Nanobody substitutions against a CS domain-containing protein

The target is a CS domain-containing protein from Alveolata, or possibly one domain of it.

Target sequence: MMGGKGGGMGGKGGGGGEDKDEVEKAAADGKYHWQQKGEEIQVRFPSETALTKKDVSVKFKRASLQVTVQGVIMLDGALKGTVEVDECTWCLAPGGTELQVMLTKQSEGDWASLMQ

Starting nanobody sequence: QVQLQESGGGLVQPGGSLRLSCAASGYTFRRYSMNWVRQAPGEGREWVSGISPRGSFTYYADSVKGRFTIARDNVKNTLYLLMDSLKSDDTAVYYCARYRKGGWEPDPDTYWGQGTQVTVSS

Modelled complex:
């Protein structure tokens, strides 16, 4: 997909100069969306119910990620590349409407997929 | 220990602009997401914007989208909020905040600055 236009349209054209915005991709199972920009990856887990911190378990390892939401394993396995564990974090969107996991890659190269 | 020092507030007319800064020390700044939160007189605190540790992802409350820009400089350990098209409803004390991991909402372990006053008046 060609880049977005103007001030951040992801459909077509460029608004941001040399950095190509990576289009957000959906997992084949529909459980998450992910996007990479520079050194960082955001993984989003939308929720139909308002999440609290008690609903979430995120375990970061150098080459793997496990995410559990409300007791359900949403993602568990080897990552395509490696991350700086101490620089990975997660957050809940306002109102608990989604879980946002932020990964810091050890190397800036793009990952062809999130998981192996 | 963790210290956050805001600056750049002031009095501005509607439609005006301000740039807020927050100098951070006492921790490894680039490892943490950072937030701006505001509190209008007589109101609770309202989350305004957040930014990922390396700055690649930014987040905004609906009330400020398109008008405010959050940024960070991980060399200077400084968080910024560029505020454009200011309205009277933006009048508040603005705080920078470092939350613990796990949310865009404050918790008991949140570190706050002392705040900087922004007043938008006709």
């Amino acid at each position: 997909m060609m880049g977005g236009k103007g001030g951040g349209m992801g459909g077509k054209g460029g608004g941001g100069g040399e950095d190509k915005d990576e289009v957000e991709k959906a997992a084949a199972d529909g459980k998450y969306h992910w996007q990479q920009k520079g050194e960082e990856i955001q993984v989003r887990f939308p929720s139909e119910t308002a999440l609290t911190k008690k609903d979430v378990s995120v375990k970061f390892k150098r080459a793997s990620l496990q995410v559990t939401v409300q007791g359900v394993i949403m993602l568990d396995g080897a990552l395509k590349g490696t991350v700086e564990v101490d620089e990975c974090t997660w957050c809940l969107a306002p109102g608990g409407t989604e879980l946002q996991v932020m990964l810091t890659k050890q190397s800036e190269g793009d990952w062809a997929s999130l998981m192996q | 220990q963790v210290q956050l020092q805001e600056s750049g507030g002031g009095l501005v007319q509607p439609g005006g602009s301000l740039r807020l800064s927050c100098a951070a020390s006492g921790y490894t700044f680039r490892r943490y997401s950072m937030n701006w939160v505001r509190q209008a007189p007589g109101e609770g605190r309202e989350w305004v914007s957040g930014i990922s540790p390396r700055g690649s992802f930014t987040y905004y409350a609906d009330s400020v989208k398109g008008r405010f820009t959050i940024a960070r400089d991980n060399v200077k350990n400084t968080l910024y909020l560029l505020m454009d098209s200011l309205k009277s409803d933006d009048t508040a004390v603005y705080y920078c905040a470092r939350y613990r991991k796990g949310g865009w909402e404050p918790d008991p372990d949140t570190y706050w600055g002392q705040g900087t006053q922004v007043t938008v008046s006709s």

Every structure and binding outcome described here is a computational prediction, and none comes from an experiment.

Round 1. The substitution is K to L at position 101, in the binder's CDR3, where lysine hydrogen-bonds to the backbone of target C88 and rests against T89. The variant scores level with the starting design, which remains the parent, meaning the best design so far. The pose shifts, and the leucine backbone hydrogen-bonds to target K53, perhaps offsetting the lost contacts.

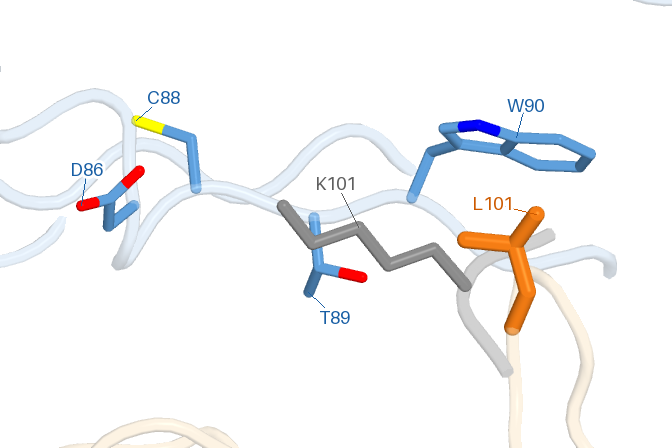
K to L at position 101, with the old side chain gray, the new one orange and target D86, C88, T89 and W90 blue. These views use one predicted model apiece and draw its polar contacts as dashes; the discussion ignores those that don't recur across predictions.

Round 2. Next door, G to D at position 102 replaces a glycine that forms a backbone-to-backbone hydrogen bond with target W90. Predicted binding is about the same, and the parent stays. In a shifted pose, aspartate lies against W90, so packing may stand in for the bond.

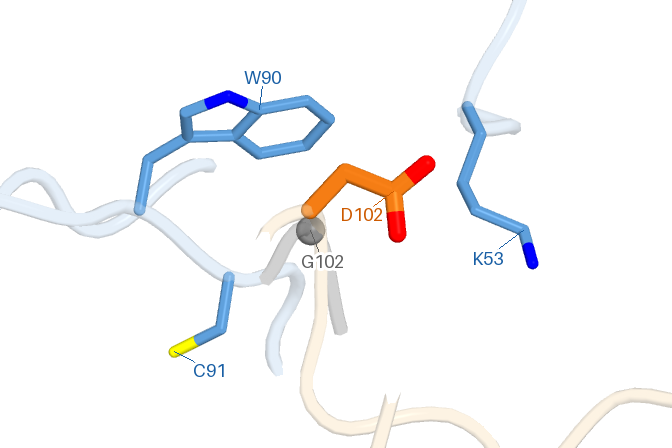
G to D at position 102, beside target K53, W90 and C91.

Round 3. In CDR1, R to Y at position 31 changes an arginine that leans on target E87. This is expected neither to help nor to hurt, and the parent keeps arginine. Tyrosine touches target D86 and E87 as the pose moves, while binder K101 bonds to the D86 backbone and binder W104 meets target L92. The added contacts bring no evident gain here.

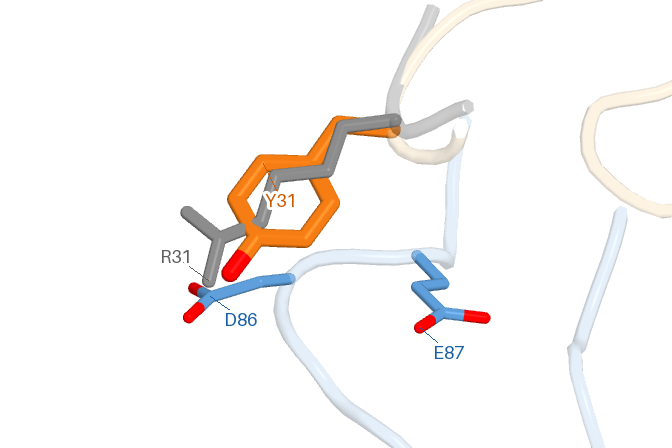
R to Y at position 31, with target D86 and E87.

Round 4. K to T at position 101 removes the lysine that contacts target C88 and T89. The modelled interaction holds steady, leaving the parent in place. The binder resettles with threonine against target W90 and its S52 against target M102, apparently an even trade.

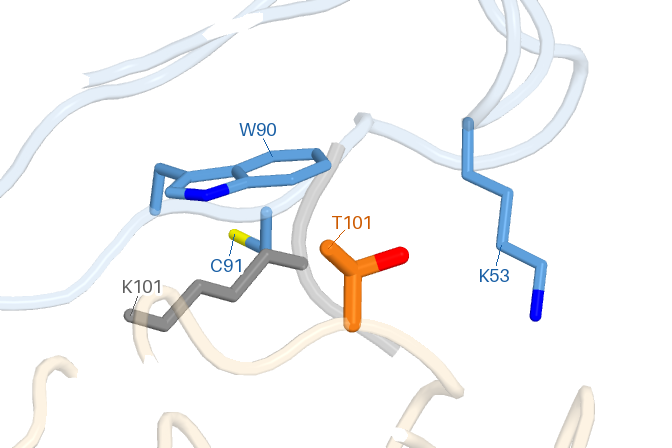
K to T at position 101 near target K53, W90 and C91, with the old binder overlaid on the new pose.

Round 5. S to I at position 33 alters a CDR1 serine that has no consistent contact with the target. The substitution is predicted to improve binding, and this variant becomes the parent. Isoleucine reaches target T89, C91 and M102, while binder R30 and Y59 pick up target E87 and G3, respectively. The larger, hydrophobic side chain probably covers a fairly nonpolar patch of strand that serine is too short to reach.

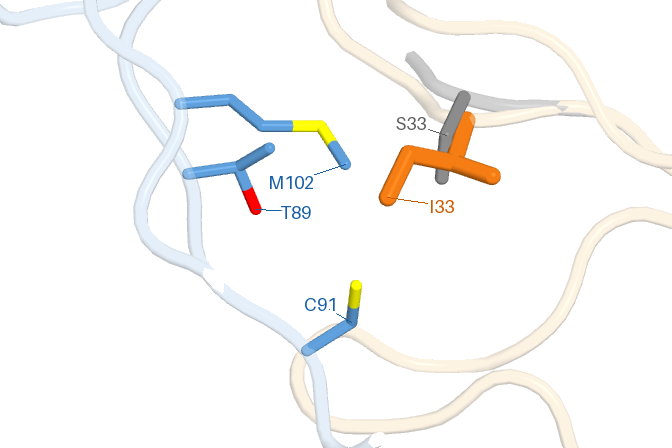
S to I at position 33, with target T89, C91 and M102.

Round 6. In CDR2, G to T at position 55 replaces a glycine whose backbone hydrogen-bonds to target E40. The modelled interaction gets weaker, so glycine stays. Threonine only grazes E40, binder R30 loses target E87, and binder I33 loses target M102. Glycine permits backbone angles that a branched residue resists, and the loop may need them to hold E40.

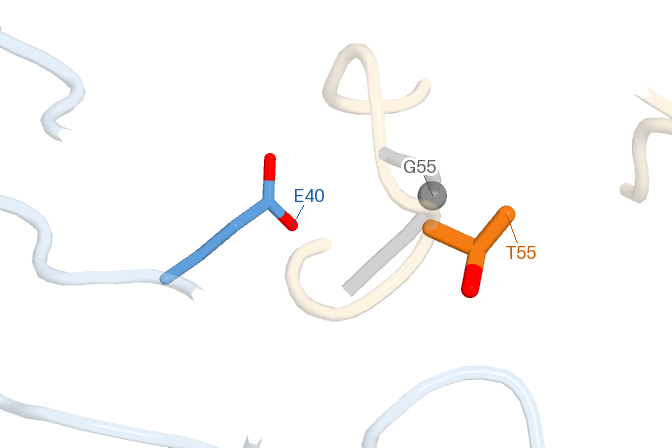
G to T at position 55, next to target E40.

Round 7. G to M at position 102 puts a long side chain on the residue whose backbone pairs with target W90. Expected affinity is essentially unchanged, as is the parent. Methionine contacts target K53 and W90 in a shifted pose, but binder R30, R31 and W47 lose their packing against target E87, D86 and M2, respectively. Gains and losses may cancel.

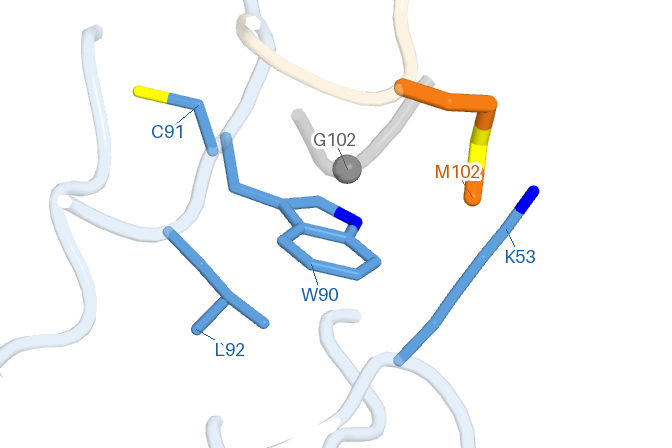
G to M at position 102, among target K53, W90, C91 and L92.

Round 8. R to N at position 31 shortens an arginine that, in this parent, lies against target D86 and forms a salt bridge with it. The variant scores below the parent and is dropped. Asparagine touches only target E87, and binder R30, I33 and K101 lose packing against target E87, M102 and T89, respectively. A small side chain may give this edge of the interface too little support.

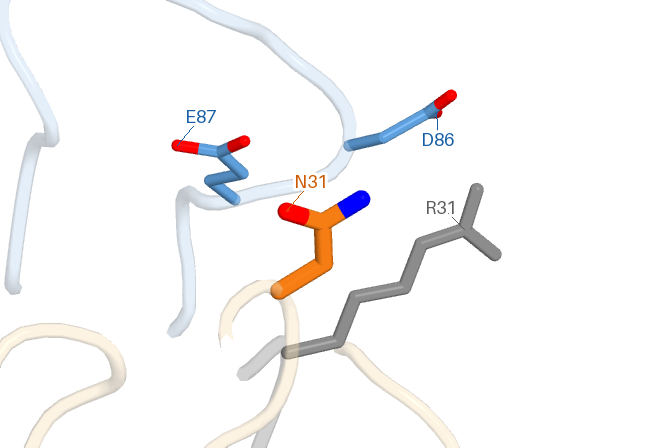
R to N at position 31, beside target D86 and E87.

Round 9. K to L at position 101 returns, now alongside binder I33, with the lysine resting on target T89. Predicted binding hardly moves, and the parent stands. Leucine merely brushes target T89 and W90, while binder R30, I33 and R54 lose packing against target E87, M102 and T104, respectively. The contacts do not explain why this costs so little.

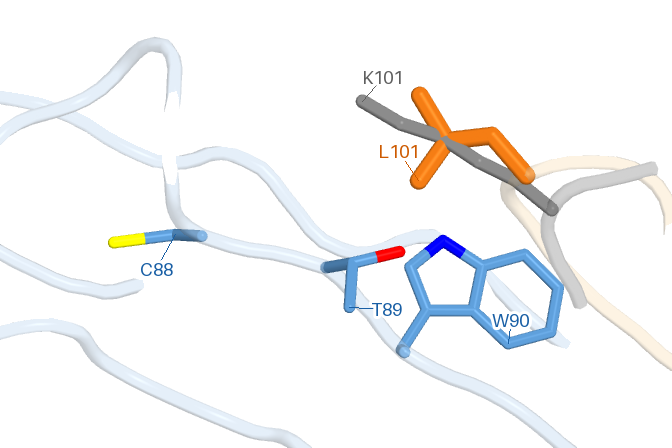
K to L at position 101, with target C88, T89 and W90.

Round 10. G to Y at position 102 swaps the glycine bonded to target W90 for an aromatic residue. The variant scores on a par with the parent and is not kept. Tyrosine settles against target F60 and W90, which may compensate for losing the backbone bond and the contacts of binder Y59 with target G3 and binder W104 with target A93.

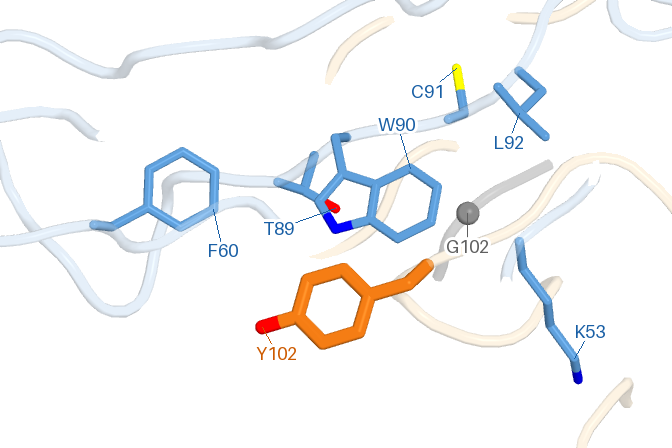
G to Y at position 102, with target residues including K53, F60 and W90.

Round 11. In CDR3, R to P at position 100 replaces an arginine that sits close to another positive charge, target K53. The modelled interaction gets stronger, and proline joins I33 in the new parent. Proline has only glancing contact with K53. Binder F57 takes up target M102 as binder I33 and Y59 release it, and Y59 meets target M9. Relief of charge repulsion is the likely reason, although proline may also stiffen the loop.

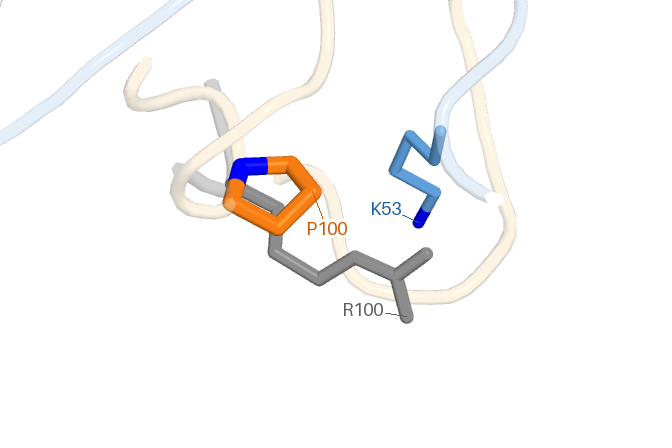
R to P at position 100, near target K53.

Round 12. K to V at position 101 exchanges a lysine that here bonds to the target C88 backbone and touches T89. No real change in affinity is expected, so lysine stays. Valine lies against target W90 instead, again suggesting that an uncharged side chain serves about as well.

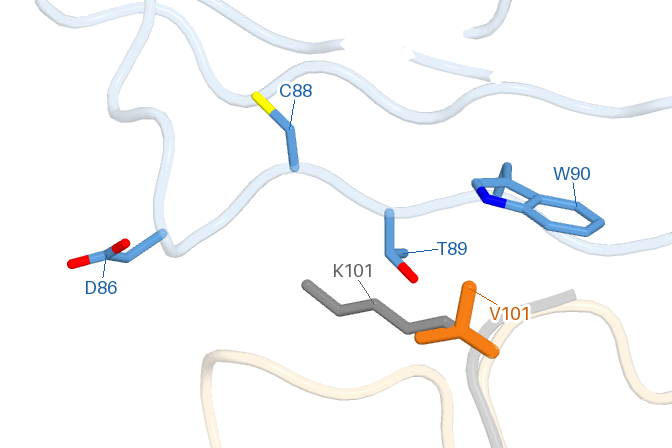
V in place of K at position 101, with target D86, C88, T89 and W90.

Round 13. T to S at position 58 trims a CDR2 residue with no lasting target contact. The variant ties with the parent, which is retained. Serine makes no stable contact either, although binder W104 gains one with target T52. The missing methyl group probably matters little to the interface.

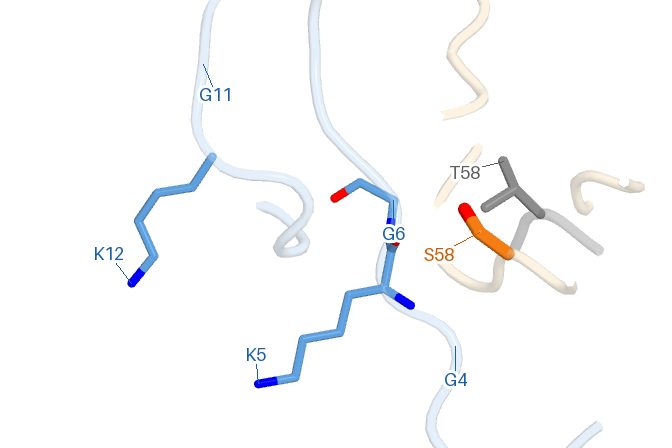
T to S at position 58, with target G4, K5, G6, G11 and K12.

Round 14. K to D at position 101 reverses the charge of the residue contacting target C88 and T89. This is expected to reduce affinity and is not carried forward. Aspartate scarcely reaches target K53 and W90. Binder R54 gains packing against target E39, but binder R31 loses its salt bridge to target D86, and binder R30 and P53 come away from target E87 and T89. Since uncharged replacements are tolerated, repulsion from the acidic D86 and E87 is a plausible cause.

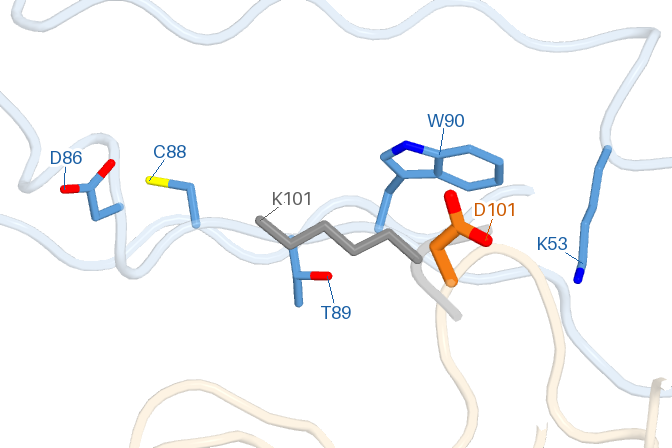
K to D at position 101, among target K53, D86, C88, T89 and W90.

Round 15. R to Y at position 31 is now made in the parent carrying I33 and P100, where arginine packs and forms a salt bridge with target D86. It is expected to enhance affinity, and the variant becomes the parent. Tyrosine spans target D86 and E87, while binder Y59 loses target M9. Broad packing may matter more here than charge. The same substitution touches the same residues to no benefit in round 3, so its value seems to depend on the rest of the binder.

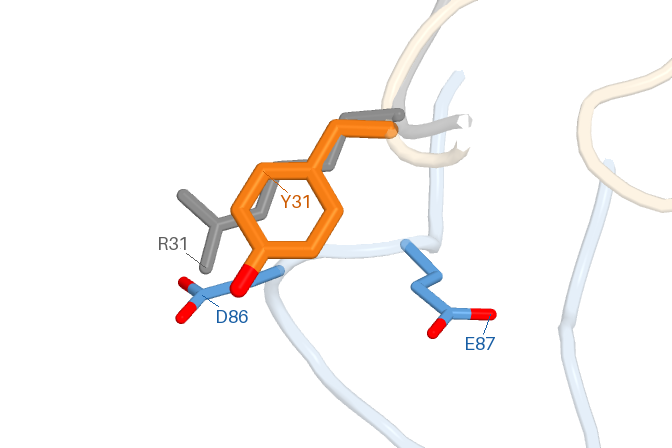
R to Y at position 31, alongside target D86 and E87.

Round 16. R to S at position 54 removes a CDR2 arginine that forms salt bridges with target E39 and E87, lies against E40 and T104, and bonds to E40 through its backbone. The substitution is predicted to impair binding, so arginine stays. In a shifted pose, serine hydrogen-bonds to E39, touches E39 and E40, and keeps the backbone bond. It probably lacks the reach and charge to link the target's acidic patches.

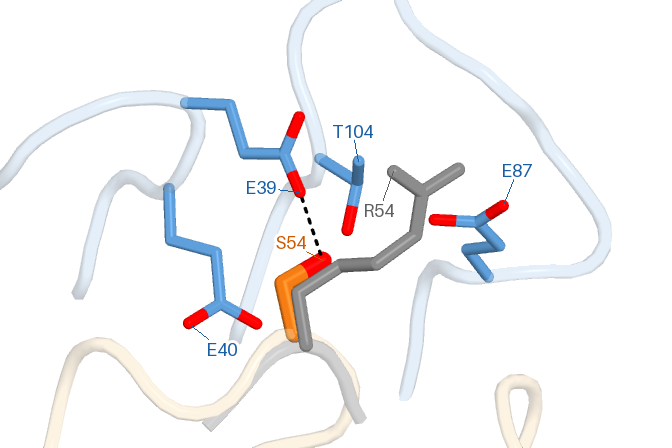
R to S at position 54, with target E39, E40, E87 and T104.

Round 17. P to A at position 53 replaces the CDR2 proline resting on target T89. The variant scores below the parent and is set aside. The pose moves, alanine gives up T89 for a backbone hydrogen bond to target E40, and binder W104 meets target M2. The proline ring likely supplies both packing and a useful loop shape.

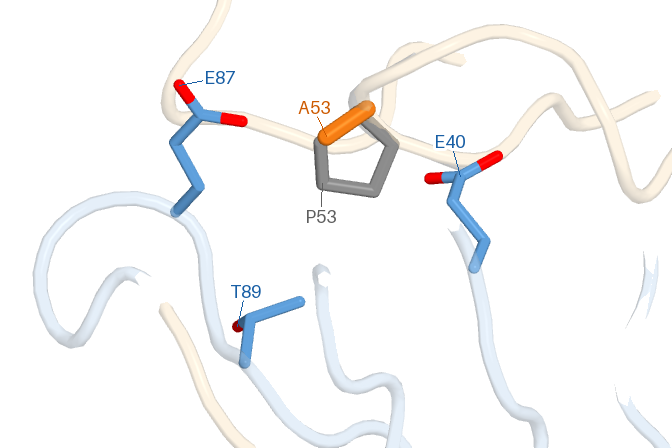
P to A at position 53, beside target E40, E87 and T89.

The best design overall comes from round 15 and carries S to I at position 33, R to P at position 100 and R to Y at position 31. It scores far above the start, and its interface is predicted with confidence.

Final sequence: QVQLQESGGGLVQPGGSLRLSCAASGYTFRYYIMNWVRQAPGEGREWVSGISPRGSFTYYADSVKGRFTIARDNVKNTLYLLMDSLKSDDTAVYYCARYPKGGWEPDPDTYWGQGTQVTVSS

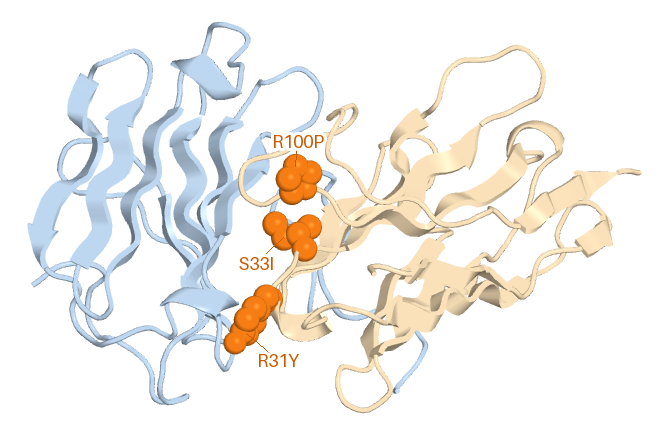
The final complex, with the target pale blue, the binder pale orange and the side chains that differ from the start as orange spheres.

For this target, the predictions favor a CDR2 that fits closely around target E40. They prefer a rigid proline at binder position 53, a long, positive arginine at 54 to bridge target E39 and E87, and glycine at 55. Binder S52 and S56 hydrogen-bond to target E40, while the aromatic F57 and Y59 cover the strands around target Q42, though no round tests these residues. In CDR1, the preference is for a broad tyrosine at 31 over target D86 and E87 and a hydrophobic isoleucine at 33 against target T89 and C91, with binder R30 forming a salt bridge to E87.

In CDR3, the predictions favor proline over arginine at 100, near target K53, which pairs with binder D107. Position 101 tolerates leucine, threonine and valine, and 102 tolerates aspartate, methionine and tyrosine, all without gain. The choices expected to hurt are a negative charge at 101, asparagine at 31, alanine at 53, serine at 54 and a branched threonine at 55.